# Nanobody design against a Bacillota post-transcriptional regulator

A tryptophan on one of the target's helices marks this site, with a leucine and an aspartate about a turn away. The target is a post-transcriptional regulator from Bacillota, possibly a single domain of it, and the binder is a nanobody of 115 residues.

Target sequence: MTKEEIWEMTLPRYLRNDIEAYVKGVEENSSLLDCLWGEVYGSINSALYSYVISDEQARFLRKKYLGINLEDDEHVD

Starting nanobody: QLQLVESGGGLVQAGGSMRLSCAASRNIPGQLQGWHRQAPGKQRELVAKIIGVVTTYADSVKGRFTISRDNTKNTVYLQMNSLKVEDTAVYYCAARDMGRSQEYWGQGTQVTVSS

In silico complex, binder last:
Amino acid sequence: MTKEEIWEMTLPRYLRNDIEAYVKGVEENSSLLDCLWGEVYGSINSALYSYVISDEQARFLRKKYLGINLEDDEHVD
Amino acid sequence: QLQLVESGGGLVQAGGSMRLSCAASRNIPGQLQGWHRQAPGKQRELVAKIIGVVTTYADSVKGRFTISRDNTKNTVYLQMNSLKVEDTAVYYCAARDMGRSQEYWGQGTQVTVSS
């Protein structure tokens, strides 16, 4: 396990649960994937604005699970 | 408008390898990308998909095909090894903008595996 994966085990339960459901949804080709993706995105934001994770950690989770890079985000108006 | 351009298809002997590429015209945050295929007389089926580090493969290609993404080139690859005649199909690149729930498709590229 990487250091990042070890740190992920310390995340709030609500965020870990959303990530787990999302990953399972991707693996199973779930019809609910858009909703699962959005729930992870919202839970990352909740953890960030509650000061549970840093900006850097939020960017890491967004990139790892949601496919969001800095360049990806720059295209938003 | 997101445009997807496939390349790398062609004719290959059974047991051989081939790599497909799908270049996207720009980045879209939260892009789920994948490959589908359609053999003559059959329905289009999912082959592989990727978002971030999460990947999924059809059972029929697990262990033989690998999907990967190069974010610097906005390009997704499908490495196909140990090809079988039943892999013969038109392969389509697809992308879904997860933030806007919009889907995009490429024109398709023919892969033909001869025995």

Nothing here comes from experiment: all structures and effects on binding are computational predictions. Numbering runs sequentially along each chain and follows no antibody scheme. Each mutant is made from the best design so far and compared with it.

## CDR3 at the tryptophan and the edge of CDR1

M98L comes out about level with the starting design in the prediction, so methionine stays. In the binder's CDR3, M98 rests against the target's L33, D34 and W37, and leucine reaches the same residues. This largely nonpolar patch appears to accept either hydrophobic side chain.

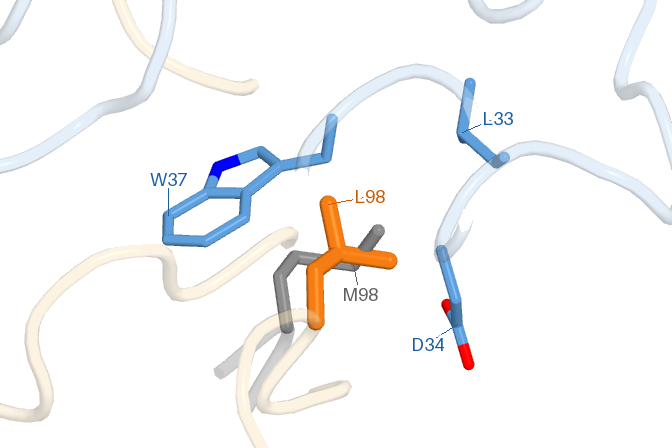
M98L with target residues L33, D34 and W37, showing the old side chain in gray, the new one in orange and the target's residues in blue. Each close-up shows one of several predicted models, with close polar atoms joined by dashes; a bond that most other predictions lack is treated as absent in the text.

Q31F, in CDR1, comes out ahead in the prediction and becomes the best design so far. The glutamine only grazes the target's G67, and the phenylalanine has no consistent contact with the target. Elsewhere, binder K49 stops packing against target N29, and binder I51 against target V26. These contacts do not explain the gain.

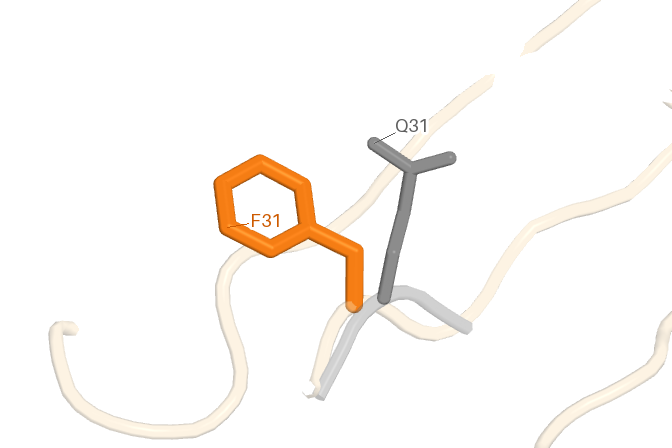
Q31F, with no target residue near enough to be drawn.

## CDR1 and CDR2 along the target's K64 to G67

With I51F the design falls far behind in the prediction, and isoleucine is kept. In CDR2, I51 lies against the target's L66, whereas the mutant cannot be placed reliably on the target. Both side chains are hydrophobic, so the likely difficulty is the shape of the broad, rigid ring.

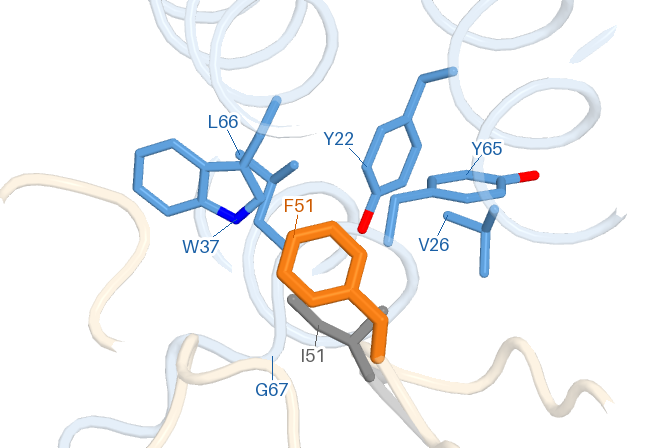
I51F laid onto the earlier design's pose, with target residues Y22, V26, W37, Y65, L66 and G67.

V53L finishes roughly even in the prediction and is not adopted. Valine and leucine both lean on the target's K64 and form a main-chain hydrogen bond with its backbone. That bond needs no particular side chain, which may be why a modest aliphatic change matters little.

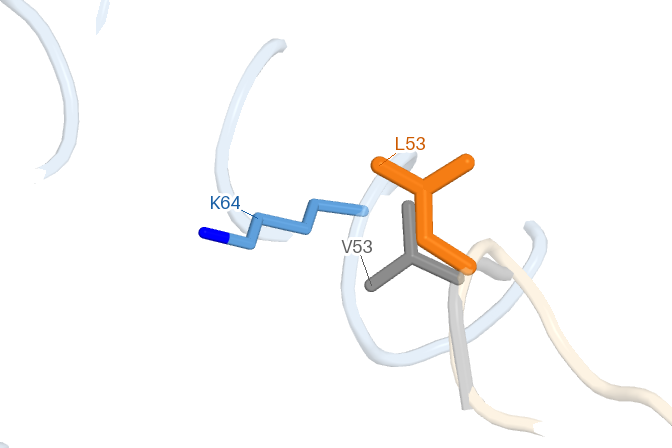
V53L beside the target's K64.

G30E comes out far behind in the prediction and is dropped. The CDR1 glycine makes a backbone-to-backbone hydrogen bond with the target's G67, and with glutamate no dependable binding mode emerges. Two glycines let their main chains approach closely, probably leaving little room for a long, charged side chain.

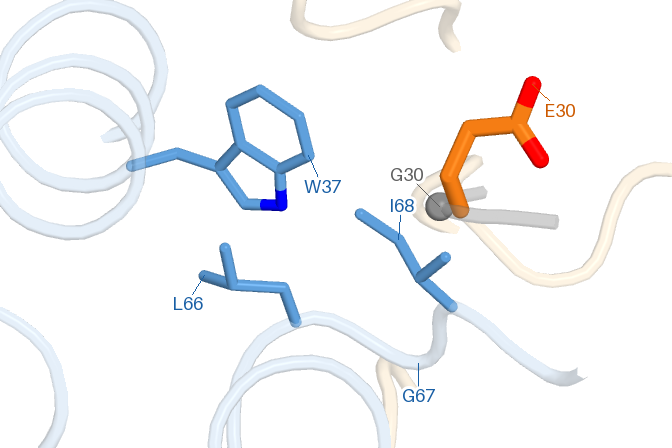
G30E with target residues W37, L66, G67 and I68.

The prediction puts V53W far behind, so valine remains. Valine's packing and backbone hydrogen bond with the target's K64 give way to an uncertain placement of the whole nanobody. Since leucine is tolerated here, the position seems to have a size limit that tryptophan exceeds.

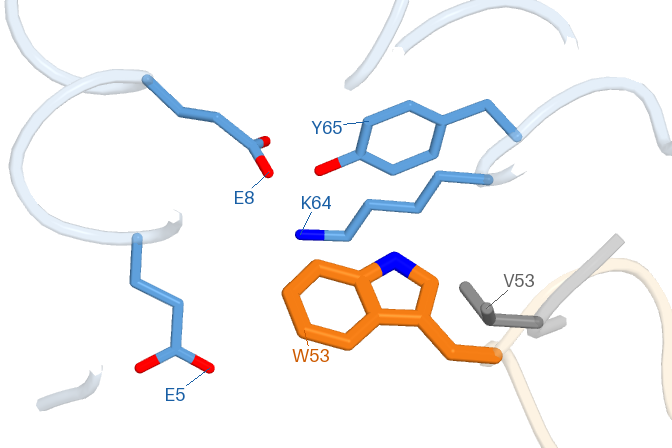
V53W with target residues E5, E8, K64 and Y65.

## The helices carrying the target's V26 and D34

V54W lands far behind in the prediction and is set aside. The binder's valine sits against the target's V23 and V26. Tryptophan keeps V23 and reaches the target's Y65, but loses V26. This suggests that a large aromatic ring fits the valine patch less well than a compact aliphatic group.

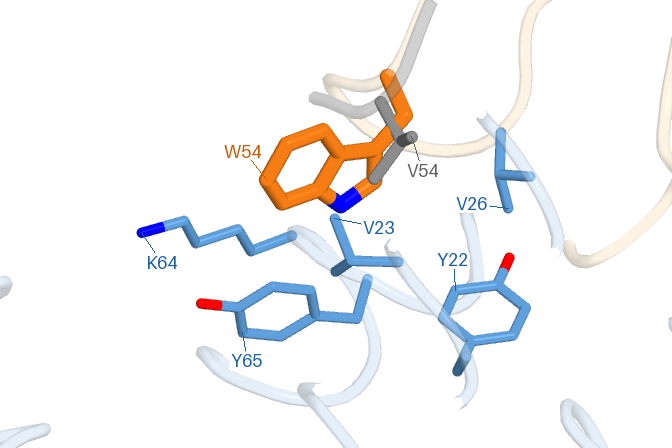
V54W with target residues Y22, V23, V26, K64 and Y65.

R96A leaves the design far behind in the prediction, and arginine stays. R96 in CDR3 forms a salt bridge with the target's D34. Alanine has neither the charge nor the reach for this, and the mutant has no trustworthy position on the target. The charge pair probably helps anchor CDR3.

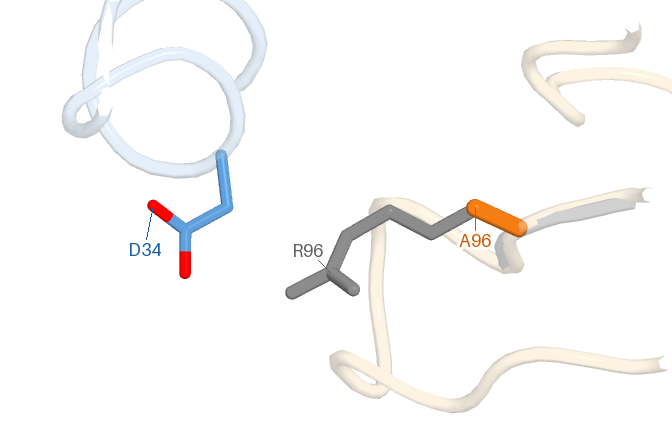
R96A beside the target's D34.

## CDR2 between the target's V26 and G67

I51M comes out far behind in the prediction and is not kept. Where isoleucine meets the target's L66, methionine yields no well-defined complex. It is similar in volume but unbranched and more flexible, so hydrophobicity and size alone do not seem to be enough at this position.

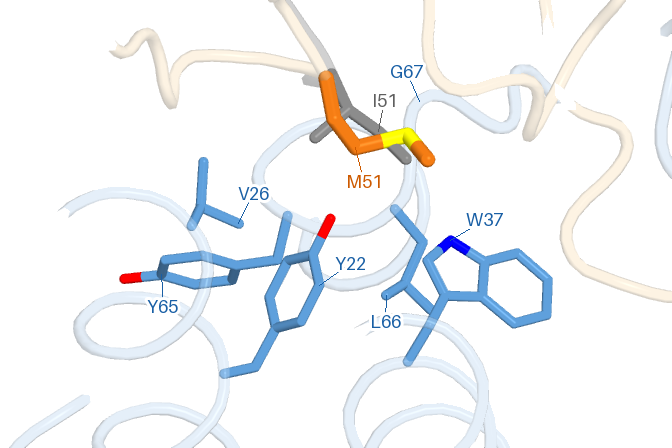
I51M with target residues Y22, V26, W37, Y65, L66 and G67.

The G52E mutant trails far behind in the prediction, leaving glycine in place. Binder G52 only brushes the target's K63, K64 and G67, yet with glutamate the nanobody's placement becomes unreliable. The nearby lysines might look like partners for an acid, but tight space or a turn that needs glycine may outweigh any attraction.

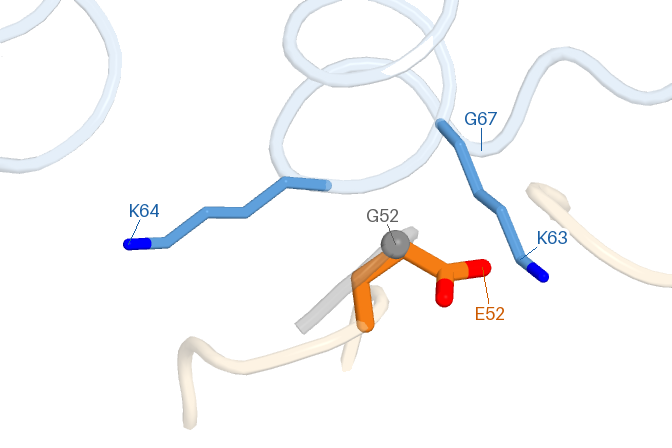
G52E with target residues K63, K64 and G67.

I51L ends up behind in the prediction, so isoleucine is retained. Leucine meets the target's Y22 and V26 instead of L66, and the nanobody shifts. Binder P29, F31 and L32 gain contact with target K63, G67 and V26, respectively. Meanwhile binder G30 loses its backbone hydrogen bond to target G67, and binder V53 loses both its backbone bond and its packing with target K64.

The new packing apparently does not make up for those losses. Together with the phenylalanine and methionine mutants, this points to a need for isoleucine's particular shape, which branches next to the backbone.

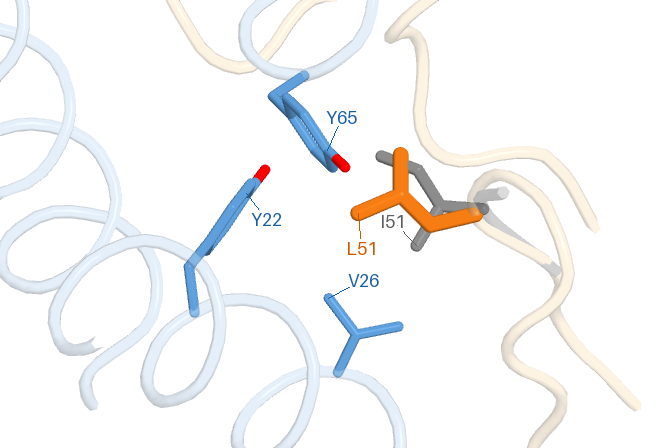
I51L, with the old binder laid onto the new pose and target residues Y22, V26 and Y65 drawn.

## The target's I68 loop and the rim around D34

P29G comes out far behind in the prediction and is discarded. The CDR1 proline lies against the target's I68, while glycine makes only glancing contact with G67, I68 and N69. Binder K49 regains its packing against target N29. Removing the proline ring takes away nonpolar surface and frees the backbone, and either could account for the result.

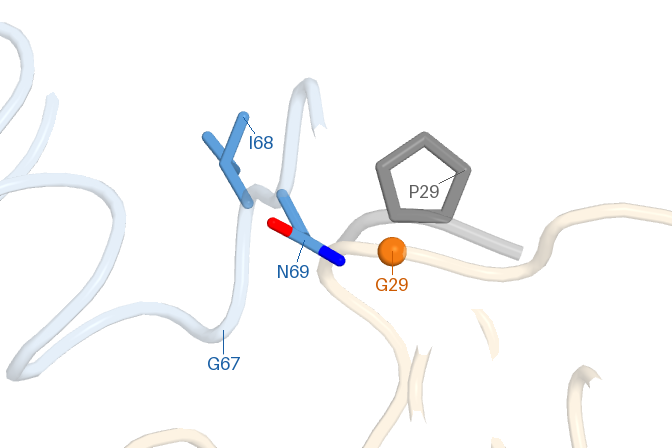
P29G with target residues G67, I68 and N69.

S101G moves ahead in the prediction and joins Q31F in the best design so far. The CDR3 serine hydrogen-bonds to the target's D34, which glycine hardly reaches, and binder I51 recovers its contact with target V26. Glycine may let the loop relax so that the nanobody seats better. A hydrogen bond seen in a model is not always worth preserving.

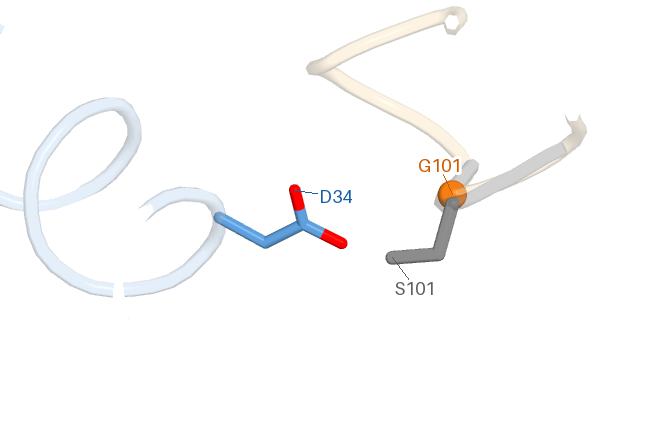
S101G beside the target's D34.

With P29S the design comes out behind in the prediction, and proline stays. Serine exchanges proline's contact with the target's I68 for packing against N69 and a hydrogen bond to that residue's backbone. Binder T56 also gains a hydrogen bond to the backbone of target E27. As with glycine, losing the I68 contact or the ring's rigidity seems costly, even with new polar contacts in return.

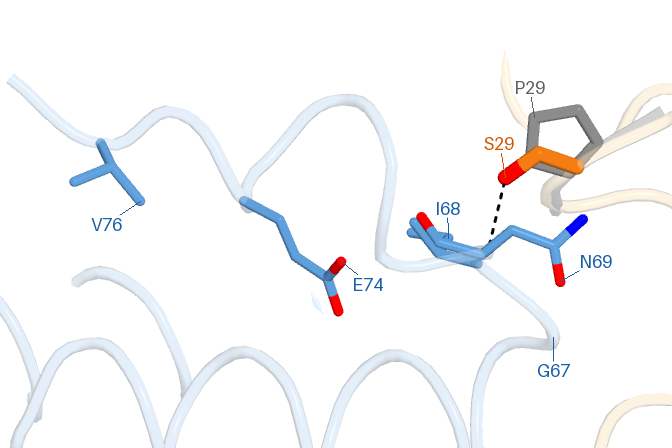
P29S with target residues G67, I68, N69, E74 and V76.

## The target's surface from Y22 to W37

V54I comes out far ahead in the prediction and is carried forward with Q31F and S101G. Valine contacts the target's V23 and V26, whereas isoleucine keeps V26 and meets Y22 in place of V23. Binder T56 loses its hydrogen bond to the backbone of target V26. The extra carbon plausibly fills space beside the tyrosine ring while preserving the V26 contact that tryptophan gives up.

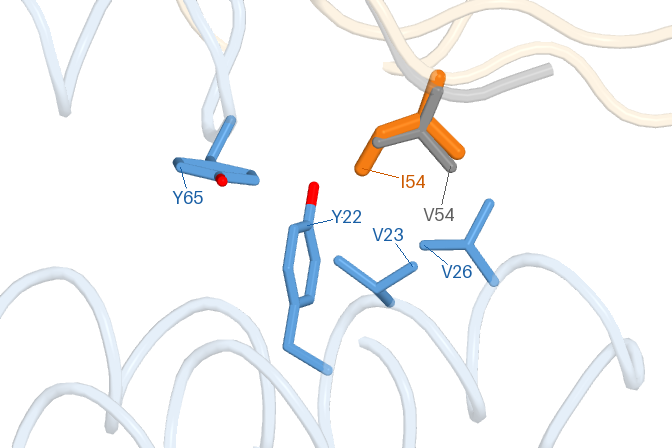
V54I with target residues Y22, V23, V26 and Y65.

K49E sends the design far behind in the prediction, so lysine is kept. This CDR2 lysine lies along the target's V26 and hydrogen-bonds to its backbone and to N29. Glutamate scarcely reaches either. Binder L46 and I54 gain contact with target N29 and Y65, respectively, while binder M98 loses target D34. Glutamate is shorter and cannot donate a hydrogen bond to a backbone carbonyl, which probably explains much of the loss.

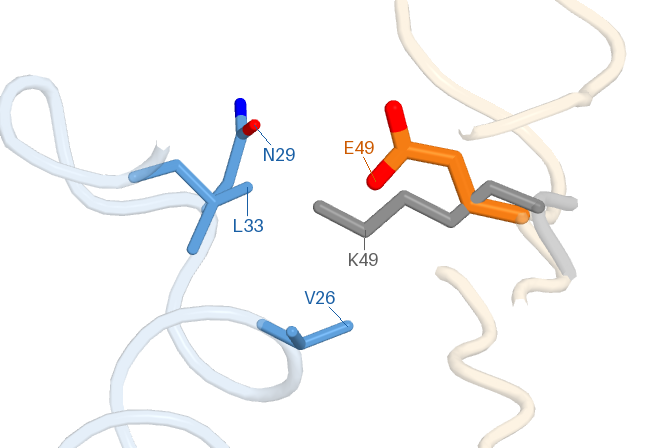
K49E with target residues V26, N29 and L33.

M98P falls far behind in the prediction and is not adopted. Methionine covers the target's L33, D34 and W37, but the proline mutant has no convincing docked arrangement. Given that leucine serves about as well as methionine, proline may be too short for the patch or may bend CDR3 out of shape.

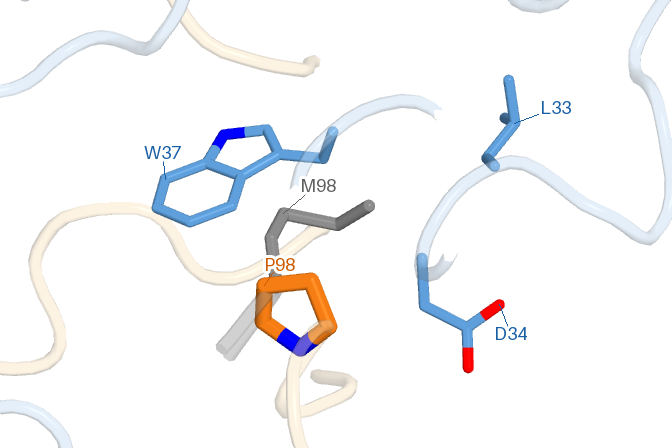
M98P with target residues L33, D34 and W37.

## The whole interface

The best design overall carries Q31F, V54I and S101G. It comes out far ahead of the start in the prediction, and its interface is modelled with confidence.

Final nanobody: QLQLVESGGGLVQAGGSMRLSCAASRNIPGFLQGWHRQAPGKQRELVAKIIGVITTYADSVKGRFTISRDNTKNTVYLQMNSLKVEDTAVYYCAARDMGRGQEYWGQGTQVTVSS

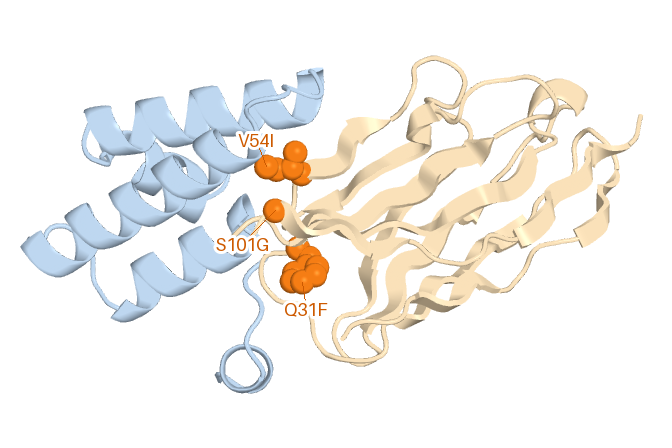
The final complex, with the target in pale blue, the binder in pale orange and the side chains that differ from the start as orange spheres.

The predictions favor closely fitted aliphatic side chains against this target. The binder does best with isoleucine at 51, against target V26 and L66, and isoleucine at 54, against target Y22 and V26. Methionine or leucine suits position 98 over target L33 and W37, and proline suits position 29 against target I68 and L70.

Among polar contacts, they favor arginine at binder position 96 for target D34, lysine at 49 for target N29 and the V26 backbone, and intact backbone hydrogen bonds from binder G30 to target G67 and from valine or leucine at 53 to target K64. Glycine is preferred at binder positions 30, 52 and 101, and phenylalanine at 31 for reasons the contacts leave open. Binder T56 also touches target E27 and framework N71 hydrogen-bonds to target E74, though no mutant tests either.

The changes to avoid, on these predictions, are large aromatics at binder positions 51, 53 and 54, even conservative replacements at 51, glutamate at 30, 49 or 52, proline at 98, and the loss of P29 or R96.